Scientist: How does the starting minibinder sit on its target, the Co2+/Mg2+ efflux protein ApaG from a Gammaproteobacteria bacterium?

Target: MEASEFIKIDVTTSYIREQSDPVCGRYVFSYSIKIRNDGDERVRLLRRYWHIRDEIGKIQEVNGDGVVGQKPVILPKQTFEYTSAAIISTETGTMRGNYEMEYLSGEKFIAPVDPFLLAIPHVTH

Starting binder: SKLAQEKLINFGHDDPERAIEILEELKGMVKDEEIRKEFEEVIEFVKKHPYNHERIFKGIKVIVKFIDYERANQ

Colleague: The binder's first and fourth helices lie against target strands and loops. Leu8, in helix 1, meets target Ile87, while Phe57, in helix 4, covers target Ser30, Thr83 and Ala85. Farther along, binder Asp68 and Arg71 form salt bridges with target Arg26 and Asp21, respectively. All structures and binding effects here are computed, with none measured experimentally.

Scientist: The first trial changes the binder by Pro50Leu + Val64Gln. Loop residue Pro50 grazes target Val68, and Val64 in helix 4 rests on target Arg26. What happens?

Colleague: Predicted binding is greatly reduced. Gln64 keeps that contact and hydrogen-bonds to the backbone of target Gln19, while Leu50 has no steady partner. Losing proline's rigidity may outweigh the added bond.

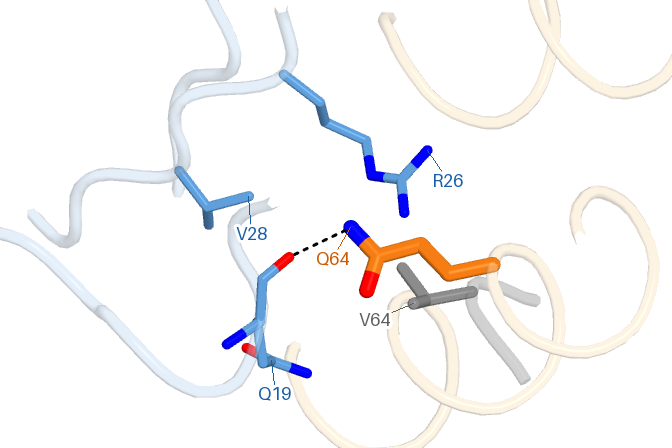
Val64Gln near target Gln19, Arg26 and Val28, with the old side chain gray, the new orange and target residues blue. These views use one predicted model apiece and draw its polar contacts as dashes; the discussion ignores those that don't recur across predictions.

Scientist: And Pro16Leu + Ile60Lys? Pro16, in helix 2, touches target Gly69, and Ile60, in helix 4, target Gln19.

Colleague: The modelled interface deteriorates sharply, with no reliable placement of the binder. Partly burying lysine's charge could be costly, but either change may be responsible.

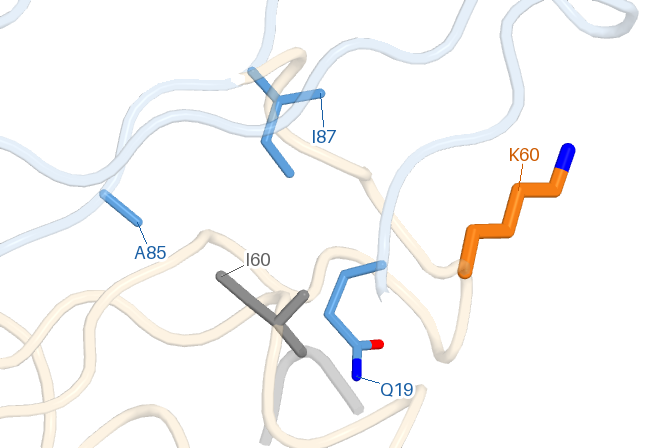
Ile60Lys overlaid on the earlier pose, near target Gln19, Ala85 and Ile87.

Scientist: What about Val42Ala + His53Ser? Val42 in helix 3 has no lasting target contact; His53 in helix 4 leans on target Thr83.

Colleague: Predicted binding is improved, and this becomes the running best. Ser53 still touches target Thr83 and adds a hydrogen bond to its backbone. A small hydroxyl probably suits that strand, though Ala42 may contribute.

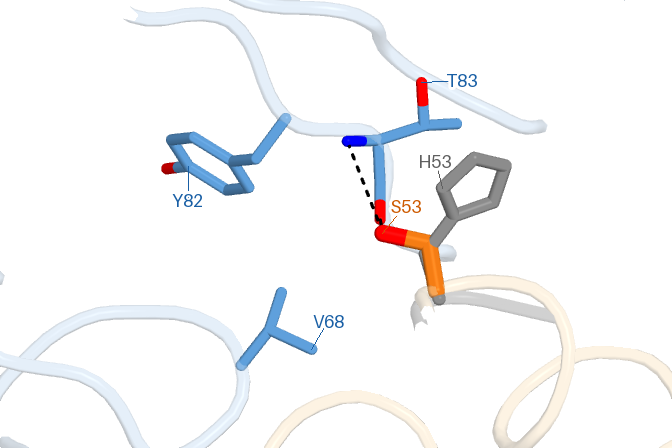
His53Ser near target Val68, Tyr82 and Thr83.

Scientist: Gln5Glu + Gly12Pro alters helix 1, where Gln5 has no steady partner and Gly12's backbone hydrogen-bonds to target Ser84. The result?

Colleague: The design is predicted to bind far more weakly. Neither new residue holds the target, and binder His13 shifts from target Arg48 and Val62 to Ser84 and Ala85. Proline, lacking an amide hydrogen, may distort the helix.

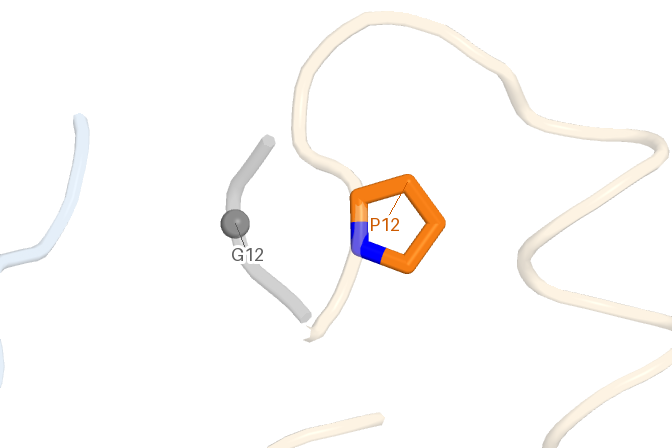
Gly12Pro, with the old binder overlaid on the new pose.

Scientist: How does Gly12Pro + Tyr51Phe fare? Besides that bonded glycine, it replaces a loop tyrosine lying on target Gly69 and Gln70.

Colleague: Predicted binding falls steeply, and no dependable pose emerges. Proline is the likelier cause, being common to this trial and the previous one.

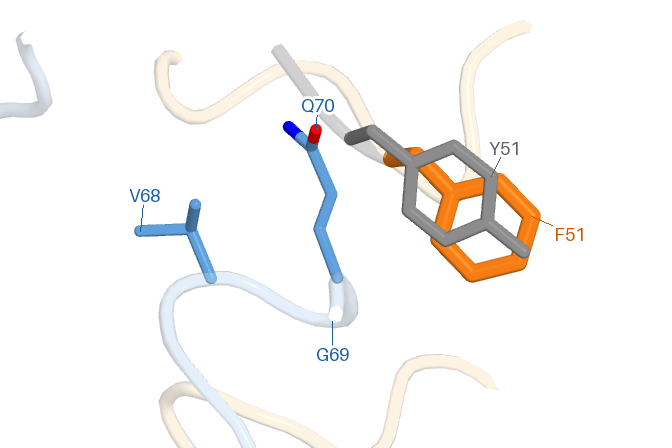
Tyr51Phe near target Val68, Gly69 and Gln70.

Scientist: And Tyr51Phe + Arg55Trp? Arg55, in helix 4, skims target Val68 and Gly69, on the loop that the tyrosine touches.

Colleague: The pair is predicted to diminish binding. Phe51 keeps the tyrosine's contacts, but Trp55 hardly reaches target Val68, and binder Ile56 loses it. Tryptophan may add bulk without useful packing.

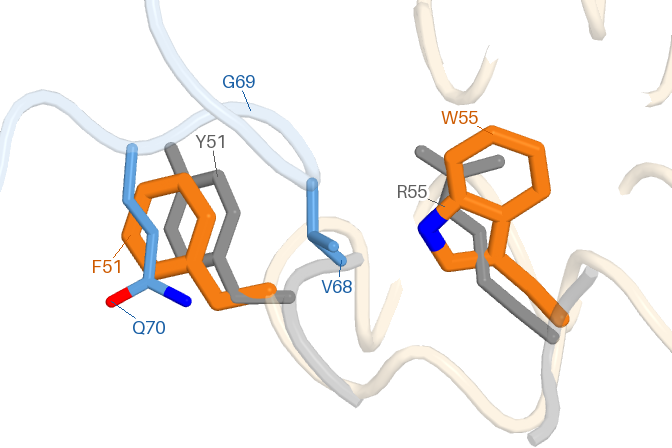
Tyr51Phe + Arg55Trp beside target Val68, Gly69 and Gln70.

Scientist: Next is Ser53Asn + Lys61Ser, in helix 4. Ser53 bonds to target Thr83, and Lys61 lies against target Gln19.

Colleague: The modelled interface deteriorates badly. Asn53 touches target Thr83 without the hydrogen bond, and Ser61 scarcely reaches target Gln19. Serine may be too short to replace lysine's packing.

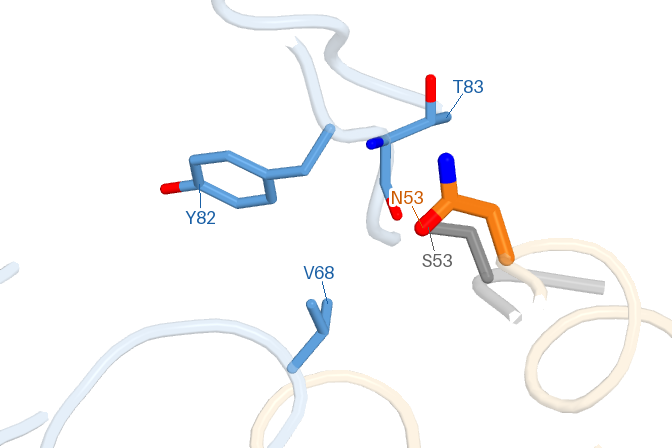
Ser53Asn near target Val68, Tyr82 and Thr83.

Scientist: What of Leu8Met + Ile9Phe? These helix 1 residues contact target Ile87 and Gln60, respectively.

Colleague: Predicted binding is reduced. Met8 moves to target Arg26, Phe9 settles on target Ile87 and Ile88, and binder Ile60 and Lys61 leave target Gln19. The larger ring may unseat helix 4.

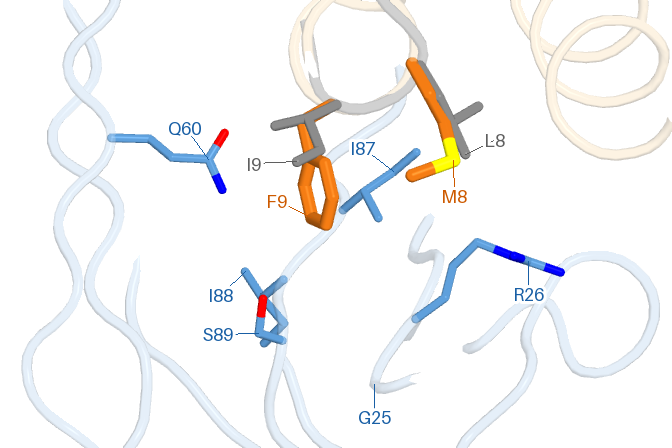
Leu8Met + Ile9Phe near target Arg26, Gln60, Ile87 and Ile88.

Scientist: Consider Tyr51Ser + Arg71Phe. Tyr51 covers target Gly69 and Gln70; Arg71 touches target Cys24, near the similarly charged target Arg26.

Colleague: Much weaker binding is predicted. Ser51 gains a backbone hydrogen bond with target Gln70 but loses target Gly69, and Phe71 finds no stable contact. That glycine's exposed backbone probably favors a flat ring at binder position 51.

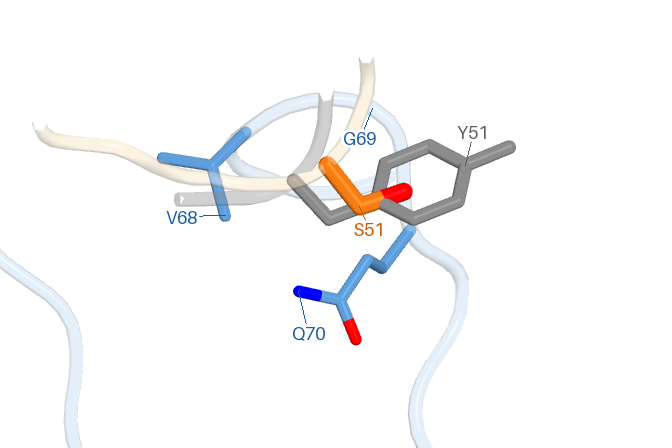
Tyr51Ser near target Val68, Gly69 and Gln70.

Scientist: And Asn10Glu + Tyr51Phe? Asn10 in helix 1 lacks a steady partner, while Tyr51 still covers target Gly69 and Gln70.

Colleague: This design is predicted to bind more tightly and becomes the running best. Phe51 keeps both contacts and adds a backbone hydrogen bond with target Gln70. Binder Gln5 now bonds to the backbone of target Cys24 and Gly25, although binder Gly12 and Ser53 lose their hydrogen bonds. Glu10 stays unengaged, yet Phe51 also appeared in unfavorable pairs, so neither earns sole credit.

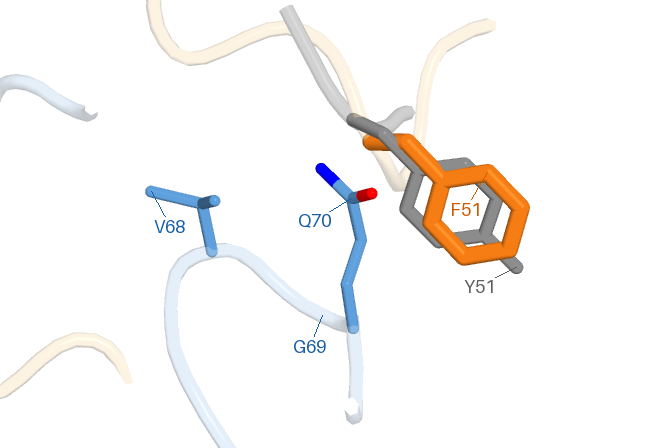
Tyr51Phe beside target Val68, Gly69 and Gln70.

Scientist: What does Phe57Glu + Arg71Lys do? Phe57 now nestles among target Ile16, Ser30, Thr83, Ser84 and Ala85; Arg71 pairs with target Asp21 and touches target Cys24.

Colleague: It is predicted to diminish binding greatly. Lys71 preserves both contacts, whereas Glu57 holds none. A carboxylate presumably cannot replace a ring on this uncharged patch.

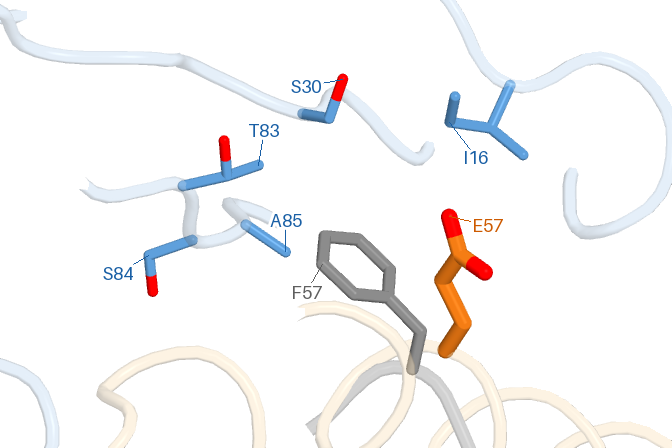
Phe57Glu near target Ile16, Ser30, Thr83, Ser84 and Ala85.

Scientist: How about Gly12Ile + Arg71Ile? Gly12 now just brushes target Ser84, Ala85 and Ile87, and Arg71 has its salt bridge.

Colleague: The modelled interface deteriorates. Ile12 rests on target Ala85 and Ile87, but the salt bridge and binder Gln5's hydrogen bonds disappear. A branched side chain may push helix 1 out of position.

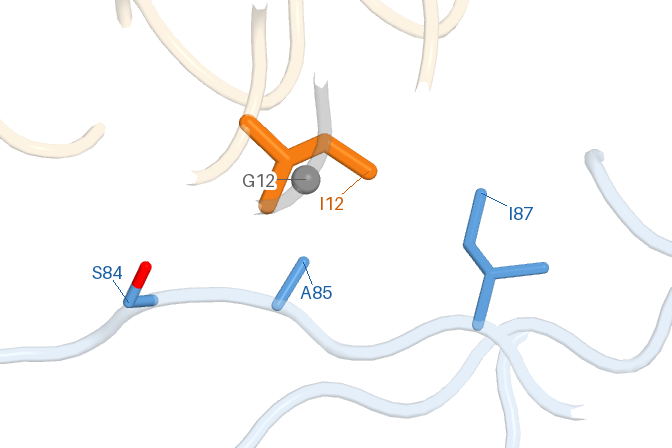
Gly12Ile near target Ser84, Ala85 and Ile87.

Scientist: Phe51Met + Arg71Asn replaces the ring on target Gly69 and Gln70, along with that same arginine. What follows?

Colleague: Predicted binding is sharply reduced. Met51 retains only packing against target Gln70, and Asn71 has no steady contact. This again suggests a preference for a ring, without isolating it.

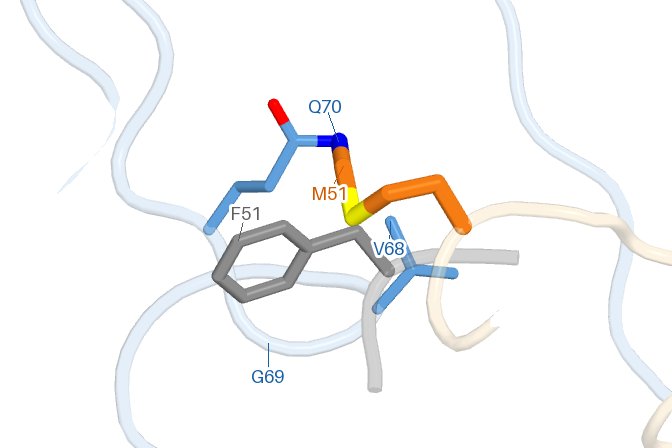
Phe51Met near target Val68, Gly69 and Gln70.

Scientist: And Arg55Tyr + Lys61Arg? Arg55 now rests against target Val68, and Lys61 against target Gln19.

Colleague: The variant is predicted to bind more weakly. Arg61 keeps its partner, but Tyr55 only grazes target Val68. As with tryptophan, a rigid ring may fit less well than flexible arginine.

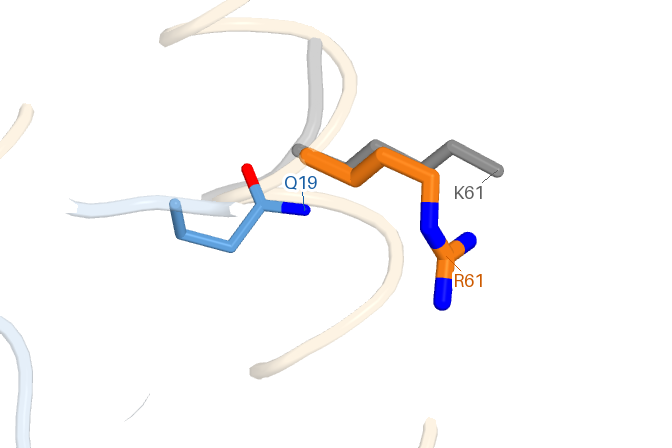
Lys61Arg beside target Gln19.

Scientist: Take Ile67Leu + Arg71Met. Ile67, in helix 4, lightly touches target Arg26, while Arg71 engages target Asp21 and Cys24.

Colleague: Predicted binding is essentially unchanged, so the running best stays. Leu67 settles against target Arg26, and Met71 gives up the salt bridge. Either the packing compensates or that bridge matters little.

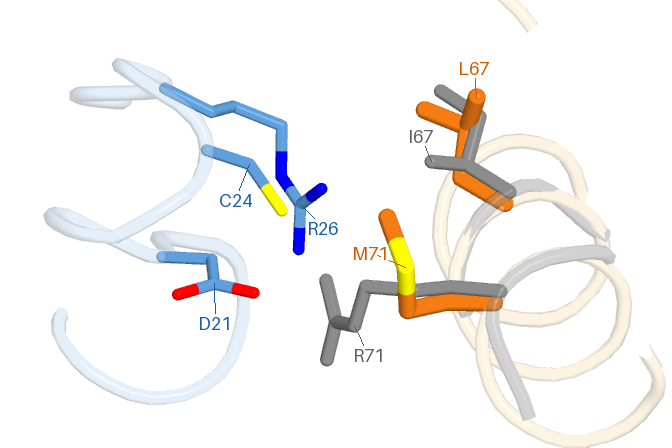
Ile67Leu + Arg71Met near target Asp21, Cys24 and Arg26.

Scientist: What about Gly12Ser + Lys61Glu? Gly12 skims target Ser84, Ala85 and Ile87, and Lys61 meets target Gln19.

Colleague: Predicted binding holds about level, and neither change is kept. Ser12 touches target Ile87, and Glu61 retains target Gln19. A small residue seems tolerable at position 12, and length may matter more than charge at 61.

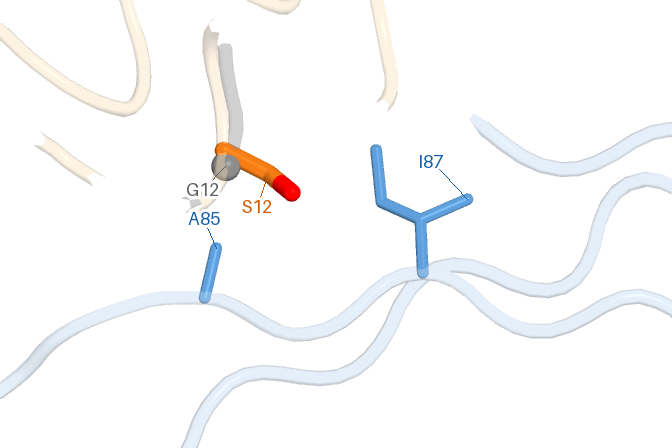
Gly12Ser near target Ala85 and Ile87.

Scientist: And Ile56His + Asp68Glu, in helix 4? Ile56 sits on target Ser84; Asp68 pairs with target Arg26, close to the negative target Asp21.

Colleague: The modelled interface deteriorates severely, leaving no trustworthy pose. Polar histidine may suit the packed site poorly, but there are no contacts to confirm that.

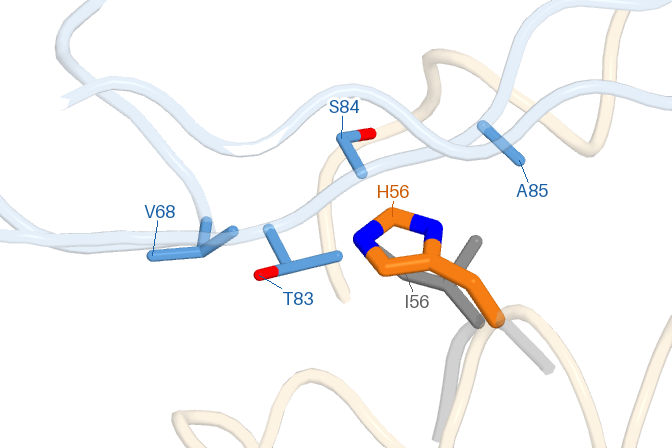
Ile56His near target Val68, Thr83, Ser84 and Ala85.

Scientist: Which design is best overall?

Colleague: The one carrying Asn10Glu + Val42Ala + Tyr51Phe + His53Ser. It is predicted to bind far more tightly than the start, with a confidently modelled interface.

Final binder: SKLAQEKLIEFGHDDPERAIEILEELKGMVKDEEIRKEFEEAIEFVKKHPFNSERIFKGIKVIVKFIDYERANQ

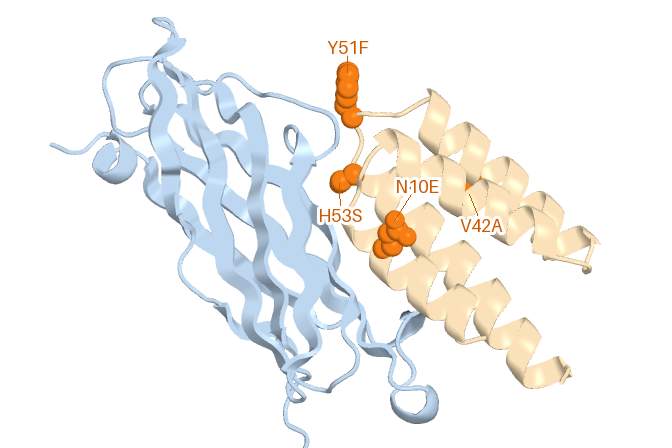
The final complex, with the target pale blue, the binder pale orange and side chains differing from the start as orange spheres.

Scientist: So what does this target want from a binder?

Colleague: The predictions favor Phe57 on the uncharged patch around target Ala85, and an aromatic residue at binder position 51 against target Gly69 and Gln70. Around these, they favor keeping the binder's aliphatic residues at 8, 9, 56, 60 and 64, small residues at 12 and 53, and long, flexible ones at 55 and 61. Binder Gln5, His13 and Asp14 supply hydrogen bonds, and Asp68 and Arg71 salt bridges, though Arg71 appears replaceable alongside Leu67. Because changes came in pairs, these preferences are inferences. The predictions argue against proline or bulk at 12, rings at 55, and charged or polar replacements at 56, 57 and 60.